Scientist: The target is a ferredoxin family protein, or possibly one domain of it: MAKINKKFKLFIDEELCKGCNICVELCNLHVFDISPKINNKGYYIPVPERIEDCNGCQICELSCPELSLILEEIRL

The starting binder is a nanobody, numbered sequentially along its chain: EVQLVESGGGLVQAGESLRLSCAASGSIADALLAGWYRQPPGKQREGVAAIRSSGLIMYAESVKGRFAISKANAKNTVYLQMNSLRPEDTAVYYCKVLRNYRGYWGQGTQVTVSS

Modelled complex:
Amino acid sequence: MAKINKKFKLFIDEELCKGCNICVELCNLHVFDISPKINNKGYYIPVPERIEDCNGCQICELSCPELSLILEEIRL
Amino acid sequence: EVQLVESGGGLVQAGESLRLSCAASGSIADALLAGWYRQPPGKQREGVAAIRSSGLIMYAESVKGRFAISKANAKNTVYLQMNSLRPEDTAVYYCKVLRNYRGYWGQGTQVTVSS
């Protein structure tokens, strides 16, 4: 079932992310996969594979200690 | 294409204040993010403070209560007021703007805090 009223996009700056997975653990809607991707500095970074399930709570963005994660609401 | 130039860095003693400025070559009013990041000696770049187009402001835990980010859209400038500076705040400070899904960085300004 699609939640048509609001959609979101997540930006993760891979050069800043250090793979702590705080965002993965705190997301109640399980938007993130534990990272299959390794960045240039050897960190495994999360991927927002299920962004369509995001409700816009911003907990992931507000909790990122590297300030590397940005949640954008997309207007349709 | 946005060019960013930081200024206001320098050598200060612990407990003193500095104000950093980041002048952008174009409008930052619609930038998704404008923020400050720093690279301490021998360490990787880390987040300091960011302001979203929505007005949401985020700080690294180590600077909360001491640093204040702001922006002046009419001047295309982002500021970082740094109070109660500590030796561990010593770093090159970089301005970042995320606009049109692209991240732009300045060249950095050195801040050195002596004990």

Where do they meet?

Colleague: The target offers a hydrophobic strand surface at F11 and I70, flanked by K9 and E72, along with helix residues E61 and L62 and loop residues including D13, L16 and L67. The nanobody's CDR1 and CDR3 cover the strands, CDR2 reaches the helix, and the framework meets the loops. All structures and outcomes here are computed, with no experimental confirmation. Each round compares one binder mutation with the baseline, the best design so far.

Scientist: Start with Y101→D in CDR3. The tyrosine lies against the target's K9, F11 and E72. What happens?

Colleague: The mutation is predicted to stabilize the complex, so it enters the baseline. Aspartate keeps contact with F11 and forms a salt bridge with K9, though it sits near the like charge of E72. The charge pairing may help, but so may removing the bulky ring.

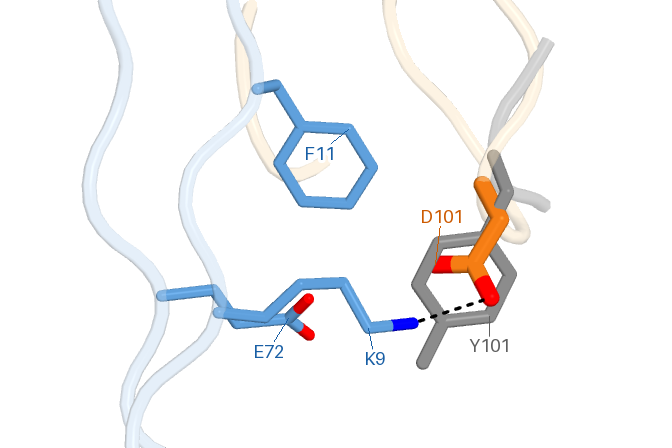
Y101→D beside target K9, F11 and E72, with the old side chain gray, the new one orange and target residues blue. These views use one predicted model apiece and draw its polar contacts as dashes; only those that persist from model to model count as bonds in the text.

Scientist: What about L33→F in CDR1, where leucine rests on the target's I70?

Colleague: The modelled interaction gets weaker, and leucine stays. Phenylalanine still reaches I70, but the binder's Q44 loses its contact and hydrogen bond with the target's Y43. Perhaps the larger ring shifts how the whole nanobody sits.

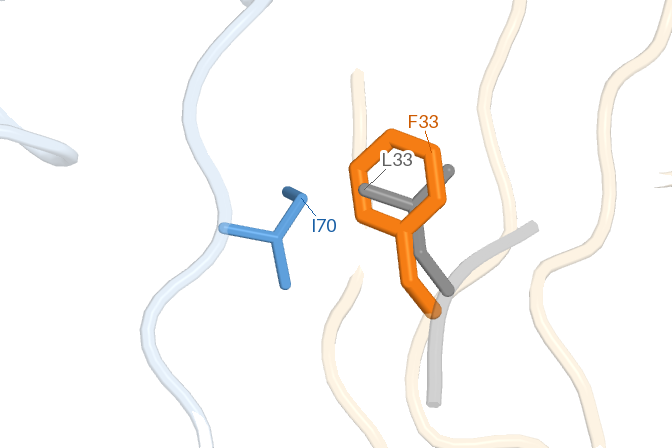
L33→F with target I70.

Scientist: In CDR2, R52 makes a salt bridge with the target's E61, touches I70 and hydrogen-bonds to the L71 backbone. How does R52→T fare?

Colleague: It scores above the baseline and is carried forward. Threonine only grazes E61 and I70, while the binder's L56 gains contact with E61 and its Q44 loses contact with target Y43. The contacts don't readily explain a gain after losing those polar bonds. Arginine's bulky tip may be an awkward fit.

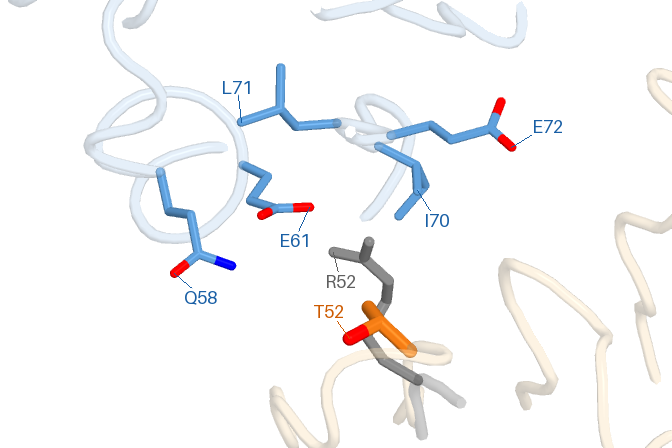
R52→T among target Q58, E61, I70, L71 and E72.

Scientist: Next is L32→F in CDR1. This leucine nestles against the target's F11, I70 and E72.

Colleague: That is predicted to destabilize the complex severely, so it is dropped. The variant has no reliably placed binding mode, which leaves its contacts unknown. Possibly a rigid ring cannot fit the space that leucine fills.

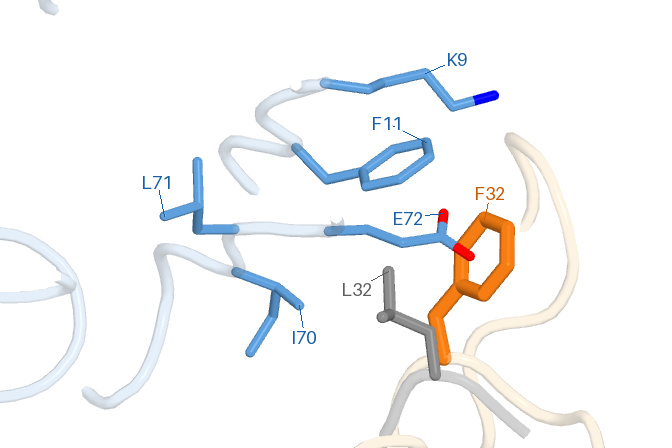
L32→F near target K9, F11, I70, L71 and E72.

Scientist: And M58→Y in CDR2? In the baseline, methionine touches the target's L62 and L67.

Colleague: It scores far below the baseline, and methionine remains. Here too, the prediction cannot settle on how the proteins meet. A flexible methionine can mould itself to neighbouring leucines, which a broad, stiff tyrosine may be unable to do.

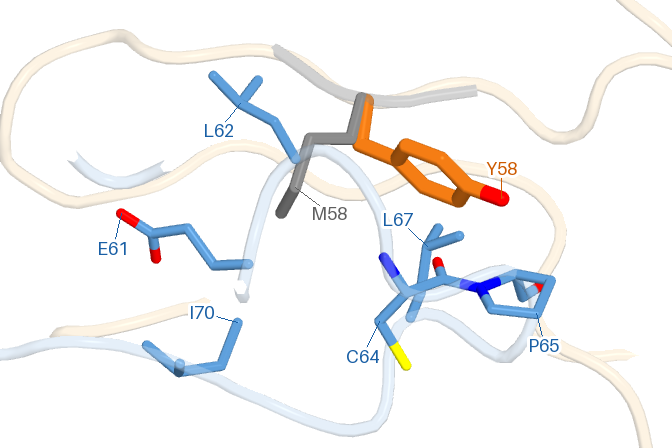
M58→Y, overlaid on the earlier design's pose, with target E61, L62, C64, P65, L67 and I70.

Scientist: Back at the leucine that contacts target F11, I70 and E72, what does L32→Y do?

Colleague: It is predicted to impair binding greatly and is discarded. Tyrosine touches F11 and E72 but misses I70. The binder's S53 gains a hydrogen bond to E72 and its D101 is no longer close to that acid, while its Q44 loses contact with target K18. With both aromatic replacements faring badly, shape seems to matter more here than added polar bonding.

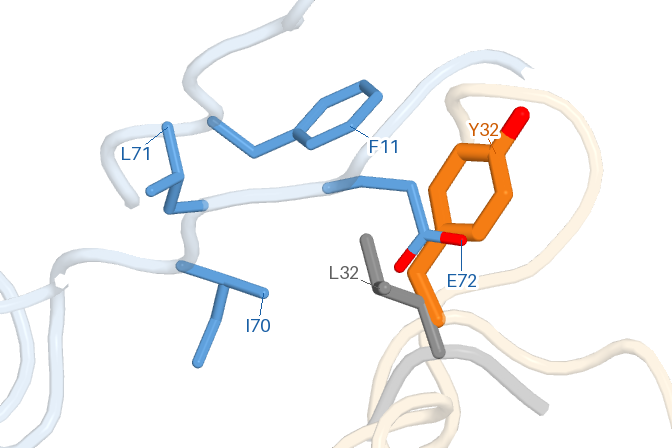
L32→Y with target F11, I70, L71 and E72.

Scientist: L56 in CDR2 leans on the target helix at E61 and L62. What comes of L56→Y?

Colleague: The modelled interaction weakens, so the baseline keeps leucine. Tyrosine holds on to L62 but trades E61 for the target's Q58. The ring may simply fit this helix surface less well than a branched aliphatic side chain.

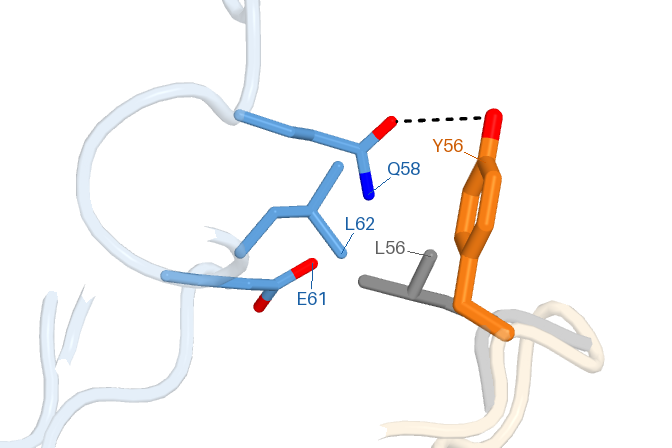
L56→Y beside target Q58, E61 and L62.

Scientist: Now take T52→K. The threonine makes only glancing contact with the target's E61 and I70.

Colleague: Lysine is predicted to improve binding and joins D101 in the baseline. It lies along E61, forms a salt bridge with it and hydrogen-bonds to the L71 backbone. The binder's L56 gives up E61, and its Q44 loses target K18. Arginine made the same polar bonds yet scored below threonine, so charge cannot be the whole explanation. Lysine's slimmer tip may make them with less crowding.

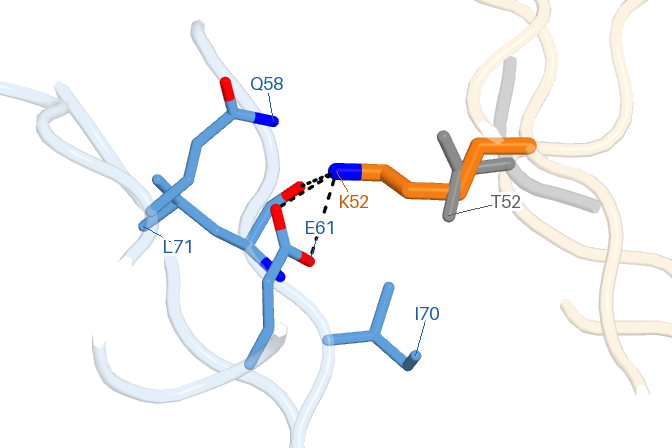
T52→K among target Q58, E61, I70 and L71.

Scientist: D101 pairs with the target's K9, touches F11 and sits near E72. What is the effect of D101→L?

Colleague: It scores below the baseline, and aspartate is retained. Leucine keeps F11 and removes the like-charge pairing with E72, but loses the salt bridge. As with tyrosine, a larger, more hydrophobic side chain may be ill suited to a spot bordered by charges.

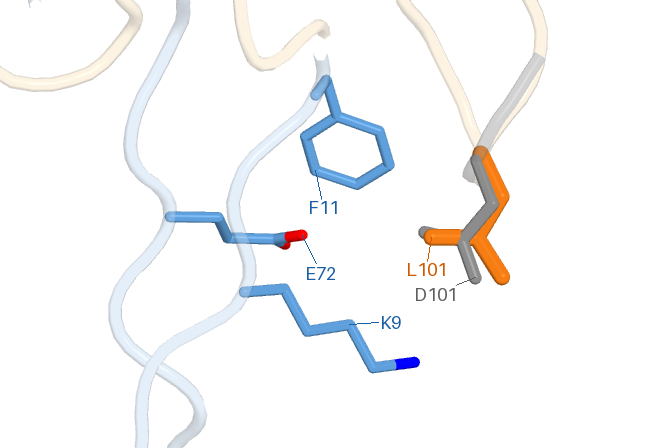
D101→L with target K9, F11 and E72.

Scientist: How about L32→N, again replacing the leucine against target F11, I70 and E72?

Colleague: The complex is predicted to be less stable, so the mutation is left out. Asparagine touches only E72, and the binder's L98 also loses I70. It is close to leucine in size but polar, which suggests that this position needs hydrophobic character as well as the right shape.

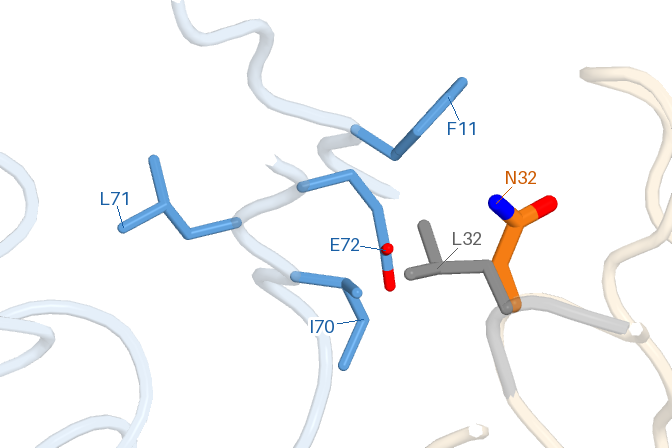
L32→N near target F11, I70, L71 and E72.

Scientist: Consider K52→I, where lysine bridges to the target's E61 and bonds to the L71 backbone.

Colleague: The modelled interaction gets much weaker, and lysine stays. Isoleucine merely brushes the target's Q58, E61 and I70, although the binder's Q44 regains target K18. Losing the polar bonds probably contributes, but threonine lacked them too and still beat arginine. An added cost may come from placing a wholly nonpolar group near an acid and a backbone carbonyl.

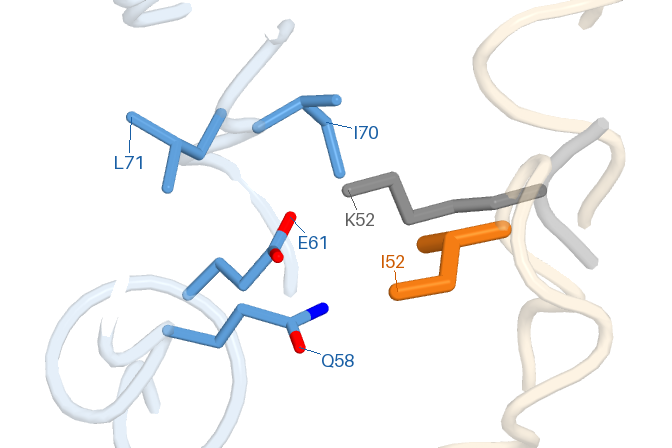
K52→I among target Q58, E61, I70 and L71.

Scientist: In CDR3, L98 covers the target's F11 and I70. What does the prediction say for L98→R?

Colleague: A large drop in predicted binding, so it is not kept. Arginine touches the same residues, and the binder's Q44 picks up target K18, so the contacts alone don't account for it. A likely cost is putting a charge on a hydrophobic patch without an acidic partner.

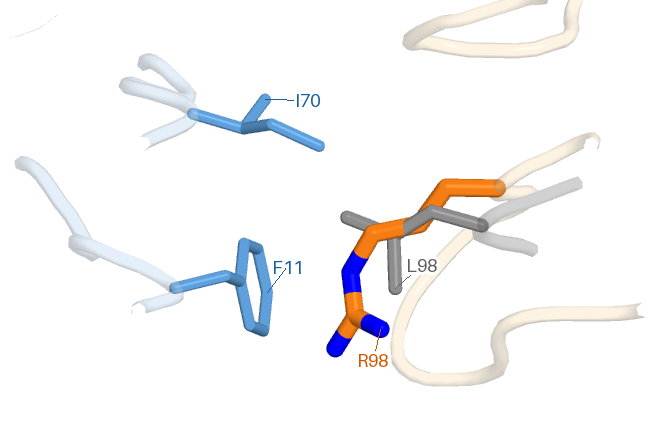
L98→R with target F11 and I70.

Scientist: Its neighbour R99 has no lasting contact with the target. Does R99→E change anything?

Colleague: Predicted binding is essentially unchanged, and the baseline keeps arginine. Glutamate finds no consistent partner either. Tolerance of a full charge reversal fits a side chain that lies outside the interface.

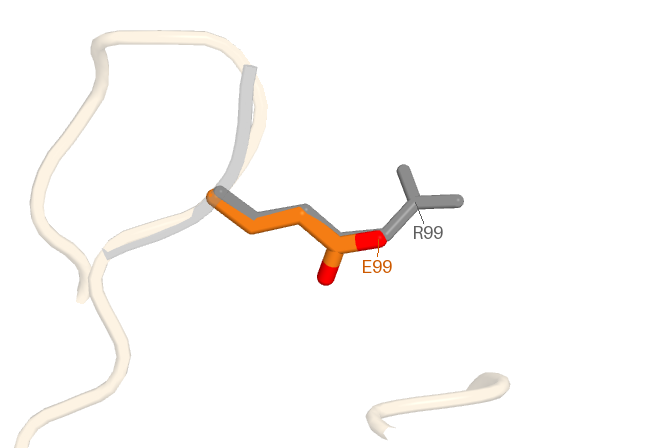
R99→E, with no target residue near enough to be drawn.

Scientist: What about L56→F? In this baseline, the leucine contacts the target's L62.

Colleague: It is predicted to impair binding and is set aside. Phenylalanine still meets L62 and gains no new partner. Since tyrosine also scored below leucine, the ring itself, rather than the hydroxyl, looks like the problem.

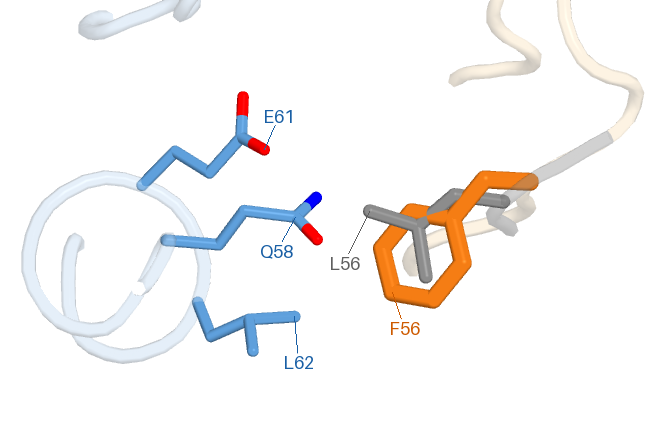
L56→F beside target Q58, E61 and L62.

Scientist: D101→G removes the side chain that pairs with target K9, touches F11 and lies near E72. How does that compare?

Colleague: It scores about level with the baseline, so aspartate remains. Glycine has only a faint contact with F11 and no salt bridge, which shows that the bridge is dispensable in the prediction. Attraction to K9 may be offset by repulsion from E72. Avoiding hydrophobic bulk is an explanation that fits tyrosine, leucine, aspartate and glycine alike.

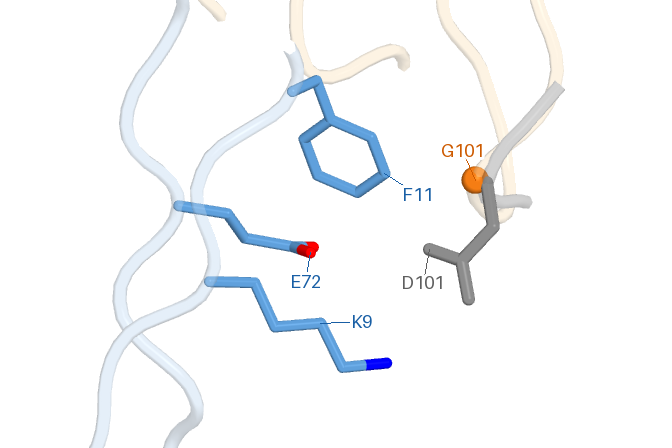
D101→G with target K9, F11 and E72.

Scientist: And L98→V, shortening the leucine that spans the target's F11 and I70?

Colleague: The modelled interaction is weaker, and leucine is kept. Valine reaches F11 but not I70, and the binder's L32 and D101 both lose F11. New contacts from binder Q44, K52 and D101 to target K18, I70 and K9, respectively, evidently don't compensate. The shorter side chain probably leaves the hydrophobic cluster loosely filled.

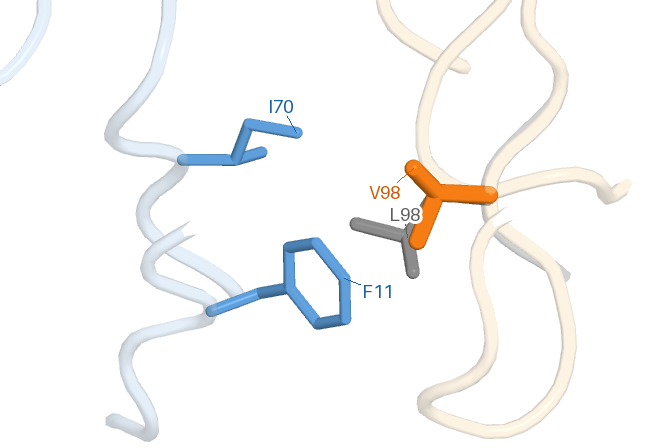
L98→V with target F11 and I70.

Scientist: Which design comes out best overall?

Colleague: The one carrying Y101→D and R52→K, the latter reached through threonine. It scores far above the starting nanobody, and its interface is predicted with confidence. Its sequence is: EVQLVESGGGLVQAGESLRLSCAASGSIADALLAGWYRQPPGKQREGVAAIKSSGLIMYAESVKGRFAISKANAKNTVYLQMNSLRPEDTAVYYCKVLRNDRGYWGQGTQVTVSS

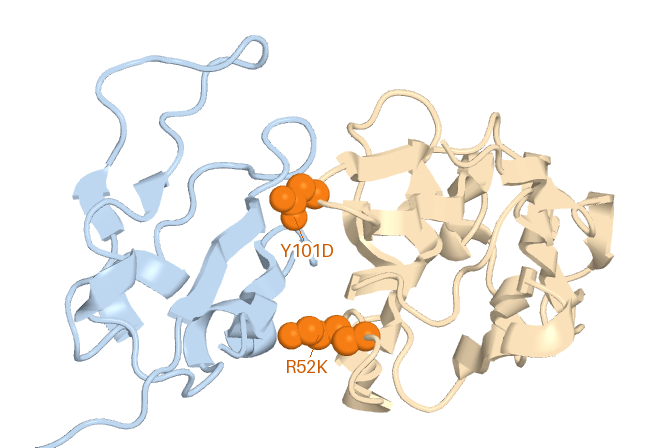
The whole final complex, with the target pale blue, the binder pale orange and the side chains that differ from the start as orange spheres.

Scientist: So what does this target want from a binder?

Colleague: The predictions favor leucines at binder positions 32, 33 and 98, covering the target's F11 and I70 patch. Rings at 32 or 33, a polar residue at 32, and a charged or shorter one at 98 are all disfavored. Against the target's L62, they prefer the binder's L56 and M58 to the aromatics tried.

At binder position 52, they favor lysine, reaching target E61 and the L71 backbone, and strongly disfavor isoleucine. Position 101 does best with something small, aspartate or glycine, while 99 tolerates either charge.

The binder's Y37, R45 and W105 also gather around target L16, its G47 makes a backbone hydrogen bond with E66, and its K96 pairs with D13, though no round tests these. Overall, the predictions favor well-fitted aliphatic side chains on the hydrophobic surfaces, a slender positive charge by E61, and no added aromatic bulk at the positions tried.